User: The target is a lysine methyltransferase from Chitinophagaceae, or possibly one domain of it: MTKPLYIKQCKGKGRGVFCKQVIIKEELIESAPLIIIPAAQKAWVMESKLTDYFFNYCETEDALALALGFGSLYNHAEHSNADYRIDYDNRQIDFFALEDIPTGREICINYGGAYGKDYRNWFEDRNIPYQK

The starting design is a 74-residue minibinder: SPRNSMSFEEQREFAELAKEVLEQIGSKLSKEVLEELRDEIAYFLEQVGDPENDPELYALLEEVYEMIEELLSQ

The two are predicted to dock like this:
Amino acid sequence: MTKPLYIKQCKGKGRGVFCKQVIIKEELIESAPLIIIPAAQKAWVMESKLTDYFFNYCETEDALALALGFGSLYNHAEHSNADYRIDYDNRQIDFFALEDIPTGREICINYGGAYGKDYRNWFEDRNIPYQK
Amino acid sequence: SPRNSMSFEEQREFAELAKEVLEQIGSKLSKEVLEELRDEIAYFLEQVGDPENDPELYALLEEVYEMIEELLSQ
């Protein structure tokens, strides 16, 4: 299930994704379907100004993914309040809270953190419940 | 599914991003990628239904759909 989110202009970093309601630690924020850019086409994205909108998608080859919904709009923070995991079986990306996120707070991801490209087992490793 | 729960605001943000992607690298994308994008935009058009539900979103979705169709015709 997707939490109520909205977009707001952030000073100095463009737009960001914000929550309309409190989000509790470990809750699912958004599940976004992915459109896959095959490895053969990756260079075109990497040579464009669009690279920051794509996720690495390394199921069988070094591909990229474009997320639907707000999935490509979450800004980076070193001390992030959220993270993501790619669900290769369902071809989607799941965003979840690392801590309680108060209403109106920006939701931020650490794209260089420990849960990088392959978080397939993240929920299992932490025994975190989530809705199907 | 996440697709079925997507709000008009989420659709607008994705459609704007898709438009930018198509403008910058659309001619380099494969038929398969373009068809998948088109299918998502078509689904959004169905979710809006009557253009009067959100005329600006509907117009944006039609514009992106037409961009994809033109690229596929090449």

How does it sit on the target?

Expert: Every structure and binding outcome here is computed, not measured. The binder's first helix lies along a largely hydrophobic surface, with F14 against target L66, A67 and L68, V21 against target L50 and F54, and I25 against target W44, V45 and L50. Its E13 and E16 form salt bridges with target R15. The opening loop rests near target P33, while the second helix covers target I35, I37 and L68.

User: I'm deciding whether to order M6L+I25S+L37F. Does it bind better or worse than the start?

Expert: Far worse, by prediction. Originally, binder M6 touches target P33, L68 and G69, binder I25 covers the patch around target W44, and binder L37 meets target I35. The variant cannot be placed reliably. Serine may leave that patch uncovered and phenylalanine may crowd its site, but this step does not separate the changes.

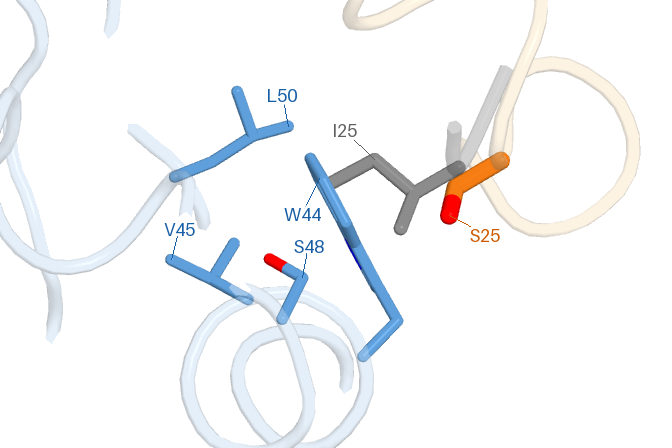
I25S beside target W44, V45, S48 and L50, with the old side chain gray, the new one orange and target residues blue. Each close-up shows one of several predicted models, with close polar atoms joined by dashes; only those that persist from model to model count as bonds in the text.

User: Does binding survive P2L+E9K+F44L intact?

Expert: No, it is predicted to weaken sharply, leaving no dependable binding geometry. In the start, binder P2 rests on target S31 and P33, and binder F44 grazes target L68. Binder E9 touches target F70 and hydrogen-bonds to the backbone of target I7. Lysine's side chain cannot accept such a bond, which is one possible cost.

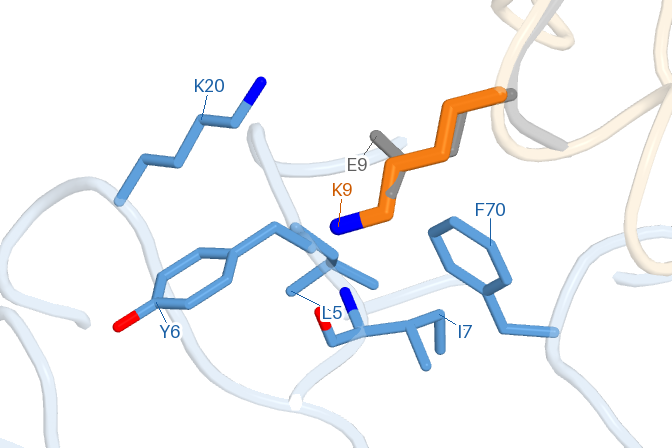
E9K overlaid on the earlier pose, near target I7, K20 and F70.

User: Is binding preserved with E9M+V21D?

Expert: No, predicted binding is greatly reduced, and the placement is uncertain. Methionine removes the carboxylate that bonds to target I7, while aspartate puts a charge where valine meets target L50 and F54. Burying an unpaired charge is usually costly, though either change could be responsible.

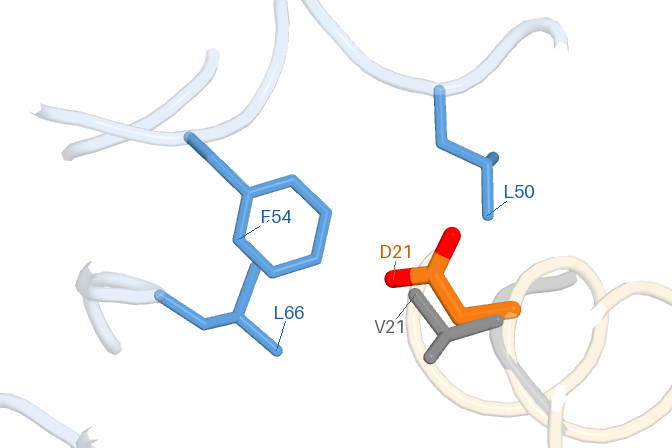
V21D superimposed on the earlier pose, with target L50, F54 and L66.

User: Report the expected outcome of E9S+E13K+Q24Y.

Expert: Likely severely impaired relative to the start. Binder E13 originally lies on target I7, F70 and L73 and pairs with target R15, which could repel a lysine. The other changes alter side chains facing target I7 and L50. With no trustworthy pose, the cause stays open.

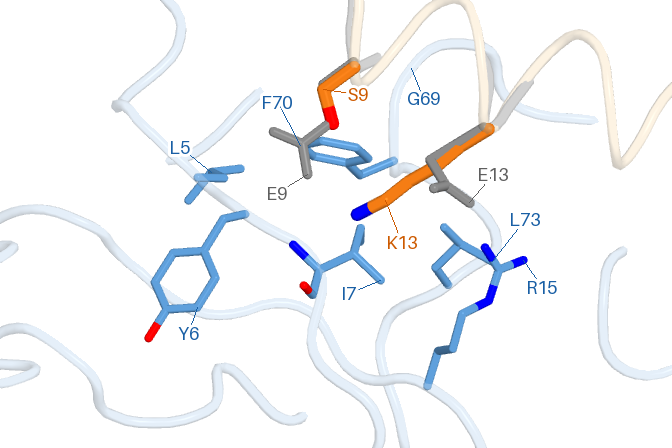
E13K and E9S laid over the earlier pose, near target I7, R15, F70 and L73.

User: Would M6V+K28M bind better or worse?

Expert: Much worse; predicted binding drops and no clear pose emerges. Valine may lack the reach of binder M6 toward target L68, and methionine removes the charge of binder K28 beside the ring of target W44. Either could matter.

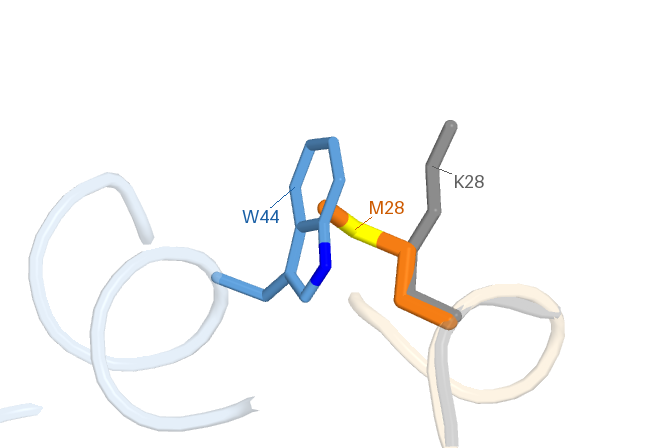
K28M overlaid on the earlier pose, beside target W44.

User: Does binding come through E10N intact?

Expert: No, it weakens greatly in the prediction. Binder E10 lies against target G69 and F70, close to the like-charged target E30. Asparagine removes that repulsion, yet the variant has no reliable placement. Its shorter side chain may be unable to keep the packing.

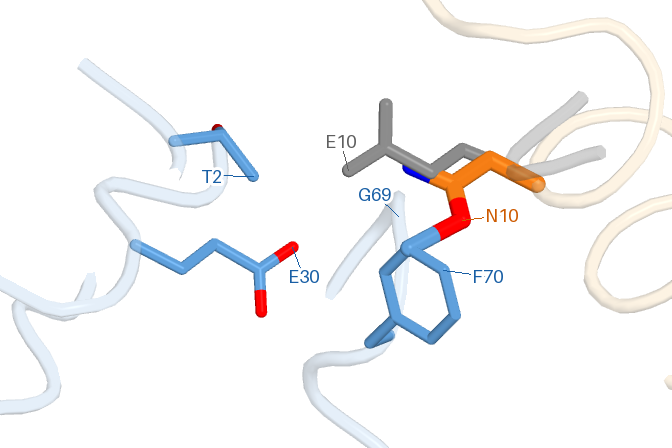
E10N with target T2, E30, G69 and F70.

User: Is binding preserved in the L17K variant?

Expert: Preserved and improved, the prediction says, so L17K is carried forward. Leucine touches target Y53 and L66, while lysine keeps only Y53. Binder E20 also shifts from target L50 to lie against target Y53 and hydrogen-bond with it. Lysine's carbon stem and charged tip may suit a site where an aromatic ring borders polar backbone.

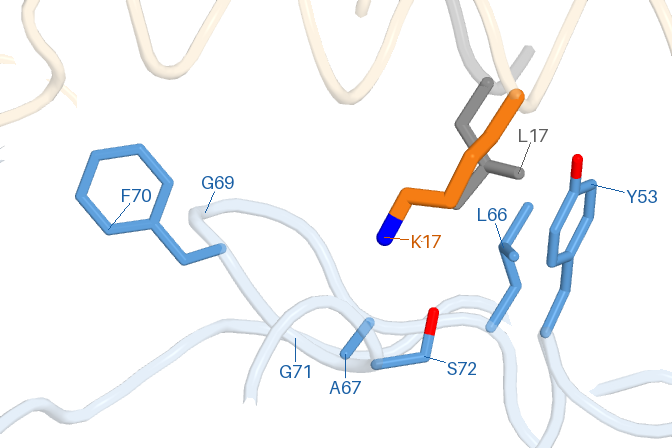
L17K among target Y53, L66, A67, G69 and F70.

User: What is expected of E13M+K28L relative to the best design so far?

Expert: Likely impaired. Binder M13 still touches target I7, F70 and L73 but loses the salt bridge to target R15, and binder L28 stays on target W44. Binder K17 gains hydrogen bonds to the target backbone, apparently without compensating. This suggests that the charge matters at one or both changed positions.

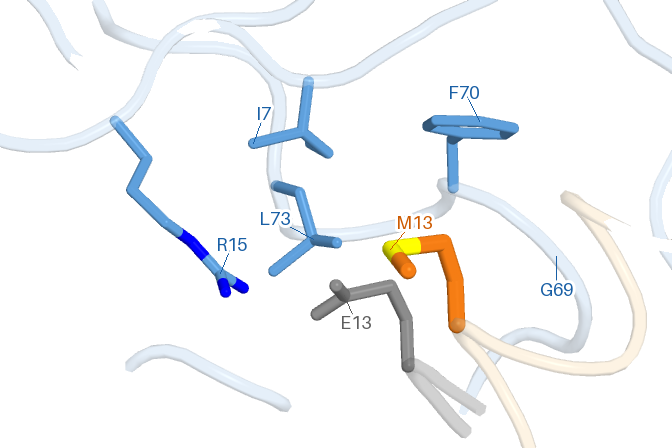
E13M near target I7, R15, F70 and L73.

User: I'm considering E9A+Q24K+V33I. Better or worse?

Expert: Far worse; modelled binding drops steeply. The new side chains keep their predecessors' partners, target F70, L50 and I37 respectively. Elsewhere, binder M6 loses target G69 and binder F14 loses target A67, but other contacts form. The contacts do not explain a drop this large.

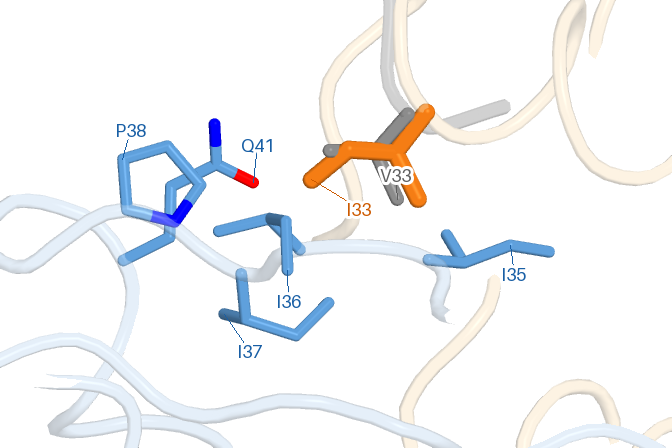
V33I beside target I35, I37, P38 and Q41.

User: Does binding survive E10K+V21Q+E40M intact?

Expert: No, it is predicted to weaken severely, with no convincing pose. Beforehand, binder E10 sits on target G69 and F70, binder V21 on target L50 and F54, and binder E40 on target L68. A polar glutamine may fit poorly in valine's hydrophobic site, but its effect is not isolated.

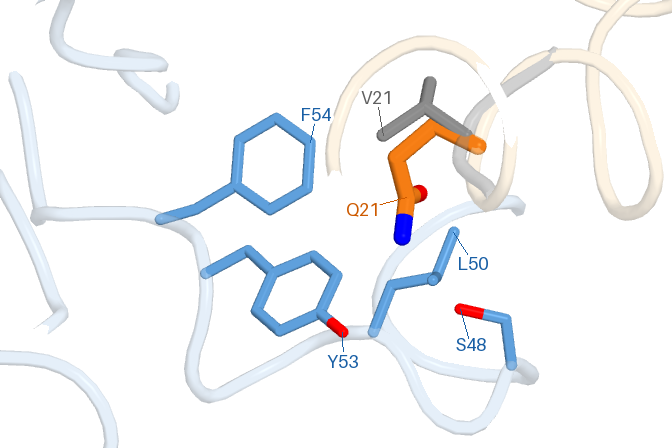
V21Q superimposed on the earlier pose, near target L50, Y53 and F54.

User: Is binding preserved with M6V+K28R?

Expert: No, it is predicted to be reduced. Arginine keeps lysine's contact with target W44, whereas valine loses methionine's hold on target L68 and G69 and finds no lasting partner. Shorter reach is a plausible cause, although M6V again comes with another change.

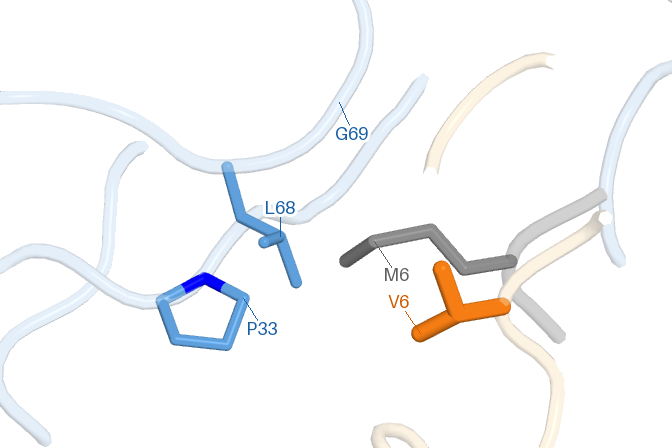
M6V with target P33, L68 and G69.

User: Report the expected outcome of E10Q+A42S+E69Q.

Expert: Likely much improved, and these changes join L17K in the best design so far. Binder Q10 keeps the packing against target G69 and F70 and hydrogen-bonds to target E30, where glutamate faces a like charge. Glutamine sheds the charge while keeping the length, which may be why it fares differently from asparagine. Binder K17 also gains a bond to the backbone of target F70. Binder positions 42 and 69 make no consistent target contact before or after, so E10Q is the likeliest contributor, though this step cannot prove it.

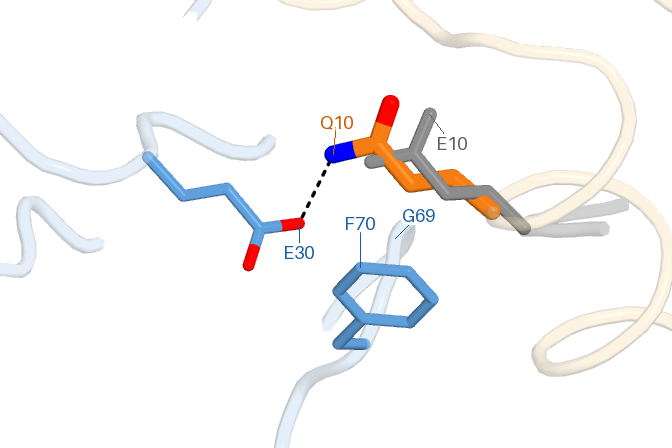
E10Q beside target E30, G69 and F70.

User: Does E36Q+E40A bind better or worse than that design?

Expert: Better; predicted binding improves, and both changes are kept. Binder position 36 trades a salt bridge with target R91 for contact with target I35 and a hydrogen bond to the backbone of target I36. Binder A40 still touches target L68, without holding a charge against it. Binder S5, F14 and K17 also gain contacts. Neutral side chains may settle more easily on this hydrophobic strand surface, but the credit belongs to the pair.

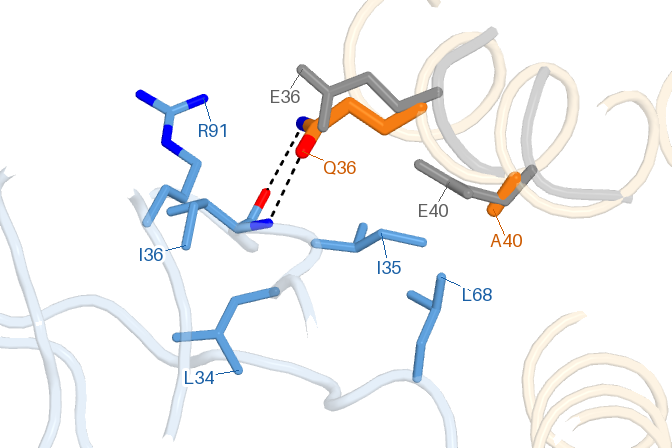
E36Q and E40A with target I35, I36, L68 and R91.

User: Does binding stay intact with E9R+V21F+S30Y?

Expert: No, computed binding weakens greatly. Binder R9 bonds to the backbone of target L5 instead of I7, leaves target F70 and approaches the like-charged target K20. Binder F21 keeps target F54 but swaps L50 for I37 and V45. Binder Y30 adds packing around target Q41 and keeps its backbone bond there, but loses serine's side-chain bond. Repulsion or extra bulk may outweigh the new contacts.

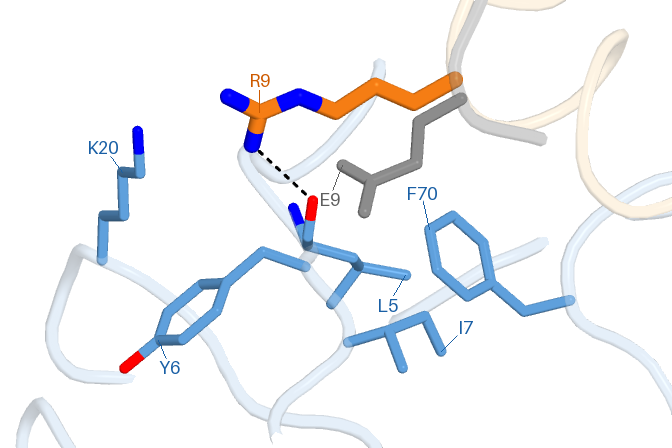
E9R near target L5, I7, K20 and F70.

User: Is binding preserved with P2K?

Expert: No, the prediction has it reduced. Binder P2 nestles against target S31, A32 and P33, while lysine makes no stable contact. The backbone bond from binder S5 to target T2 also disappears. Proline's rigid ring may both supply packing and steady the loop.

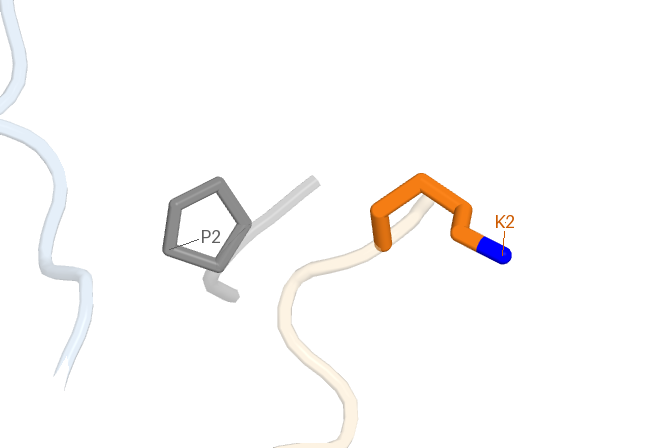
P2K with the old binder laid onto the new pose and no target residue close enough to draw.

User: What is the expected outcome of P2Q?

Expert: Likely impaired relative to the best design so far. Glutamine only brushes target M1 and P33 in place of proline's packing. Binder R3 loses target P33, and binder S5 and E9 lose their bonds to target T2 and I7. This again suggests that proline organizes this end of the binder.

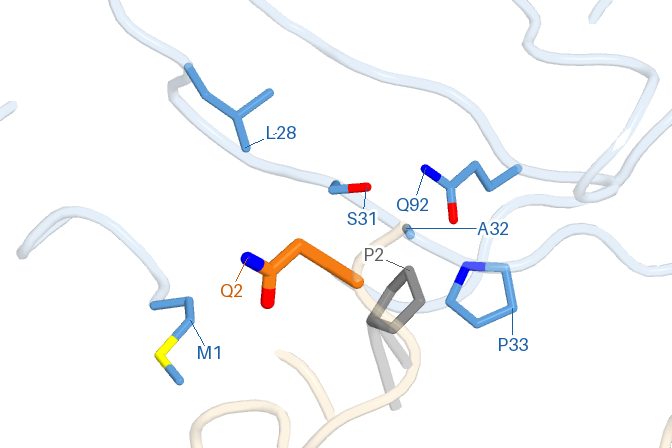
P2Q near target M1, S31, A32 and P33.

User: I'm deciding whether to order F14Y. Better or worse?

Expert: Far worse; predicted binding falls sharply. Binder F14 fits among target I35, L66, A67 and L68, but tyrosine retains only L68. The added hydroxyl probably finds neither room nor a polar partner in this hydrophobic site, displacing the ring.

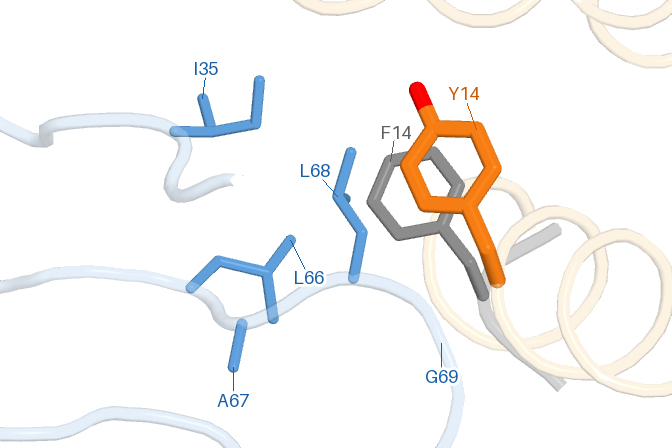
F14Y among target I35, L66, A67 and L68.

User: Which design is best overall?

Expert: The one carrying E10Q+L17K+E36Q+E40A+A42S+E69Q, which has a confidently modelled interface and is predicted to bind far better than the start: SPRNSMSFEQQREFAEKAKEVLEQIGSKLSKEVLEQLRDAISYFLEQVGDPENDPELYALLEEVYEMIQELLSQ

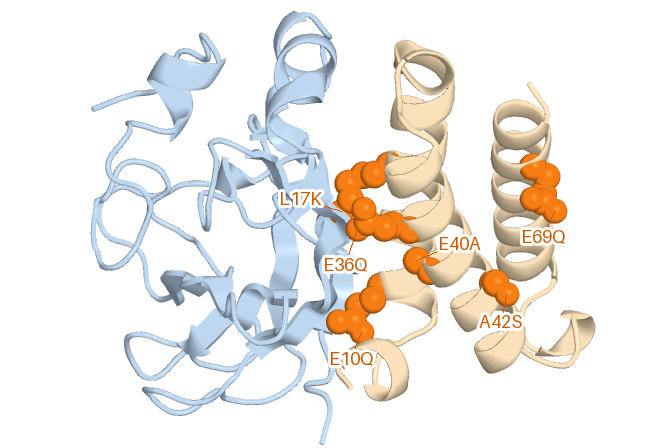
The whole final complex, with the target pale blue, the binder pale orange and side chains that differ from the start as orange spheres.

User: What does this target want from a binder?

Expert: The predictions favor a hydrophobic face on the first helix, built from binder F14, V21 and I25, with proline at position 2 and probably a long nonpolar side chain at 6. Single changes support F14 and P2 directly, while the evidence for the others comes from combined changes.

Around that face, they favor well-matched polar groups: glutamine at binder 10 facing target E30, lysine at 17 reaching target Y53 and the backbone of G69 and F70, and glutamates at 9 and 13 for the target's I7 backbone and R15. On the second helix, they prefer the neutral pair Q36 and A40 to glutamates.

They disfavor asparagine at binder 10, tyrosine at 14, and lysine or glutamine at 2. Less certainly, they argue against replacing E9 or E13, shortening M6, making position 21 polar or bulky, and putting a small polar residue at 25.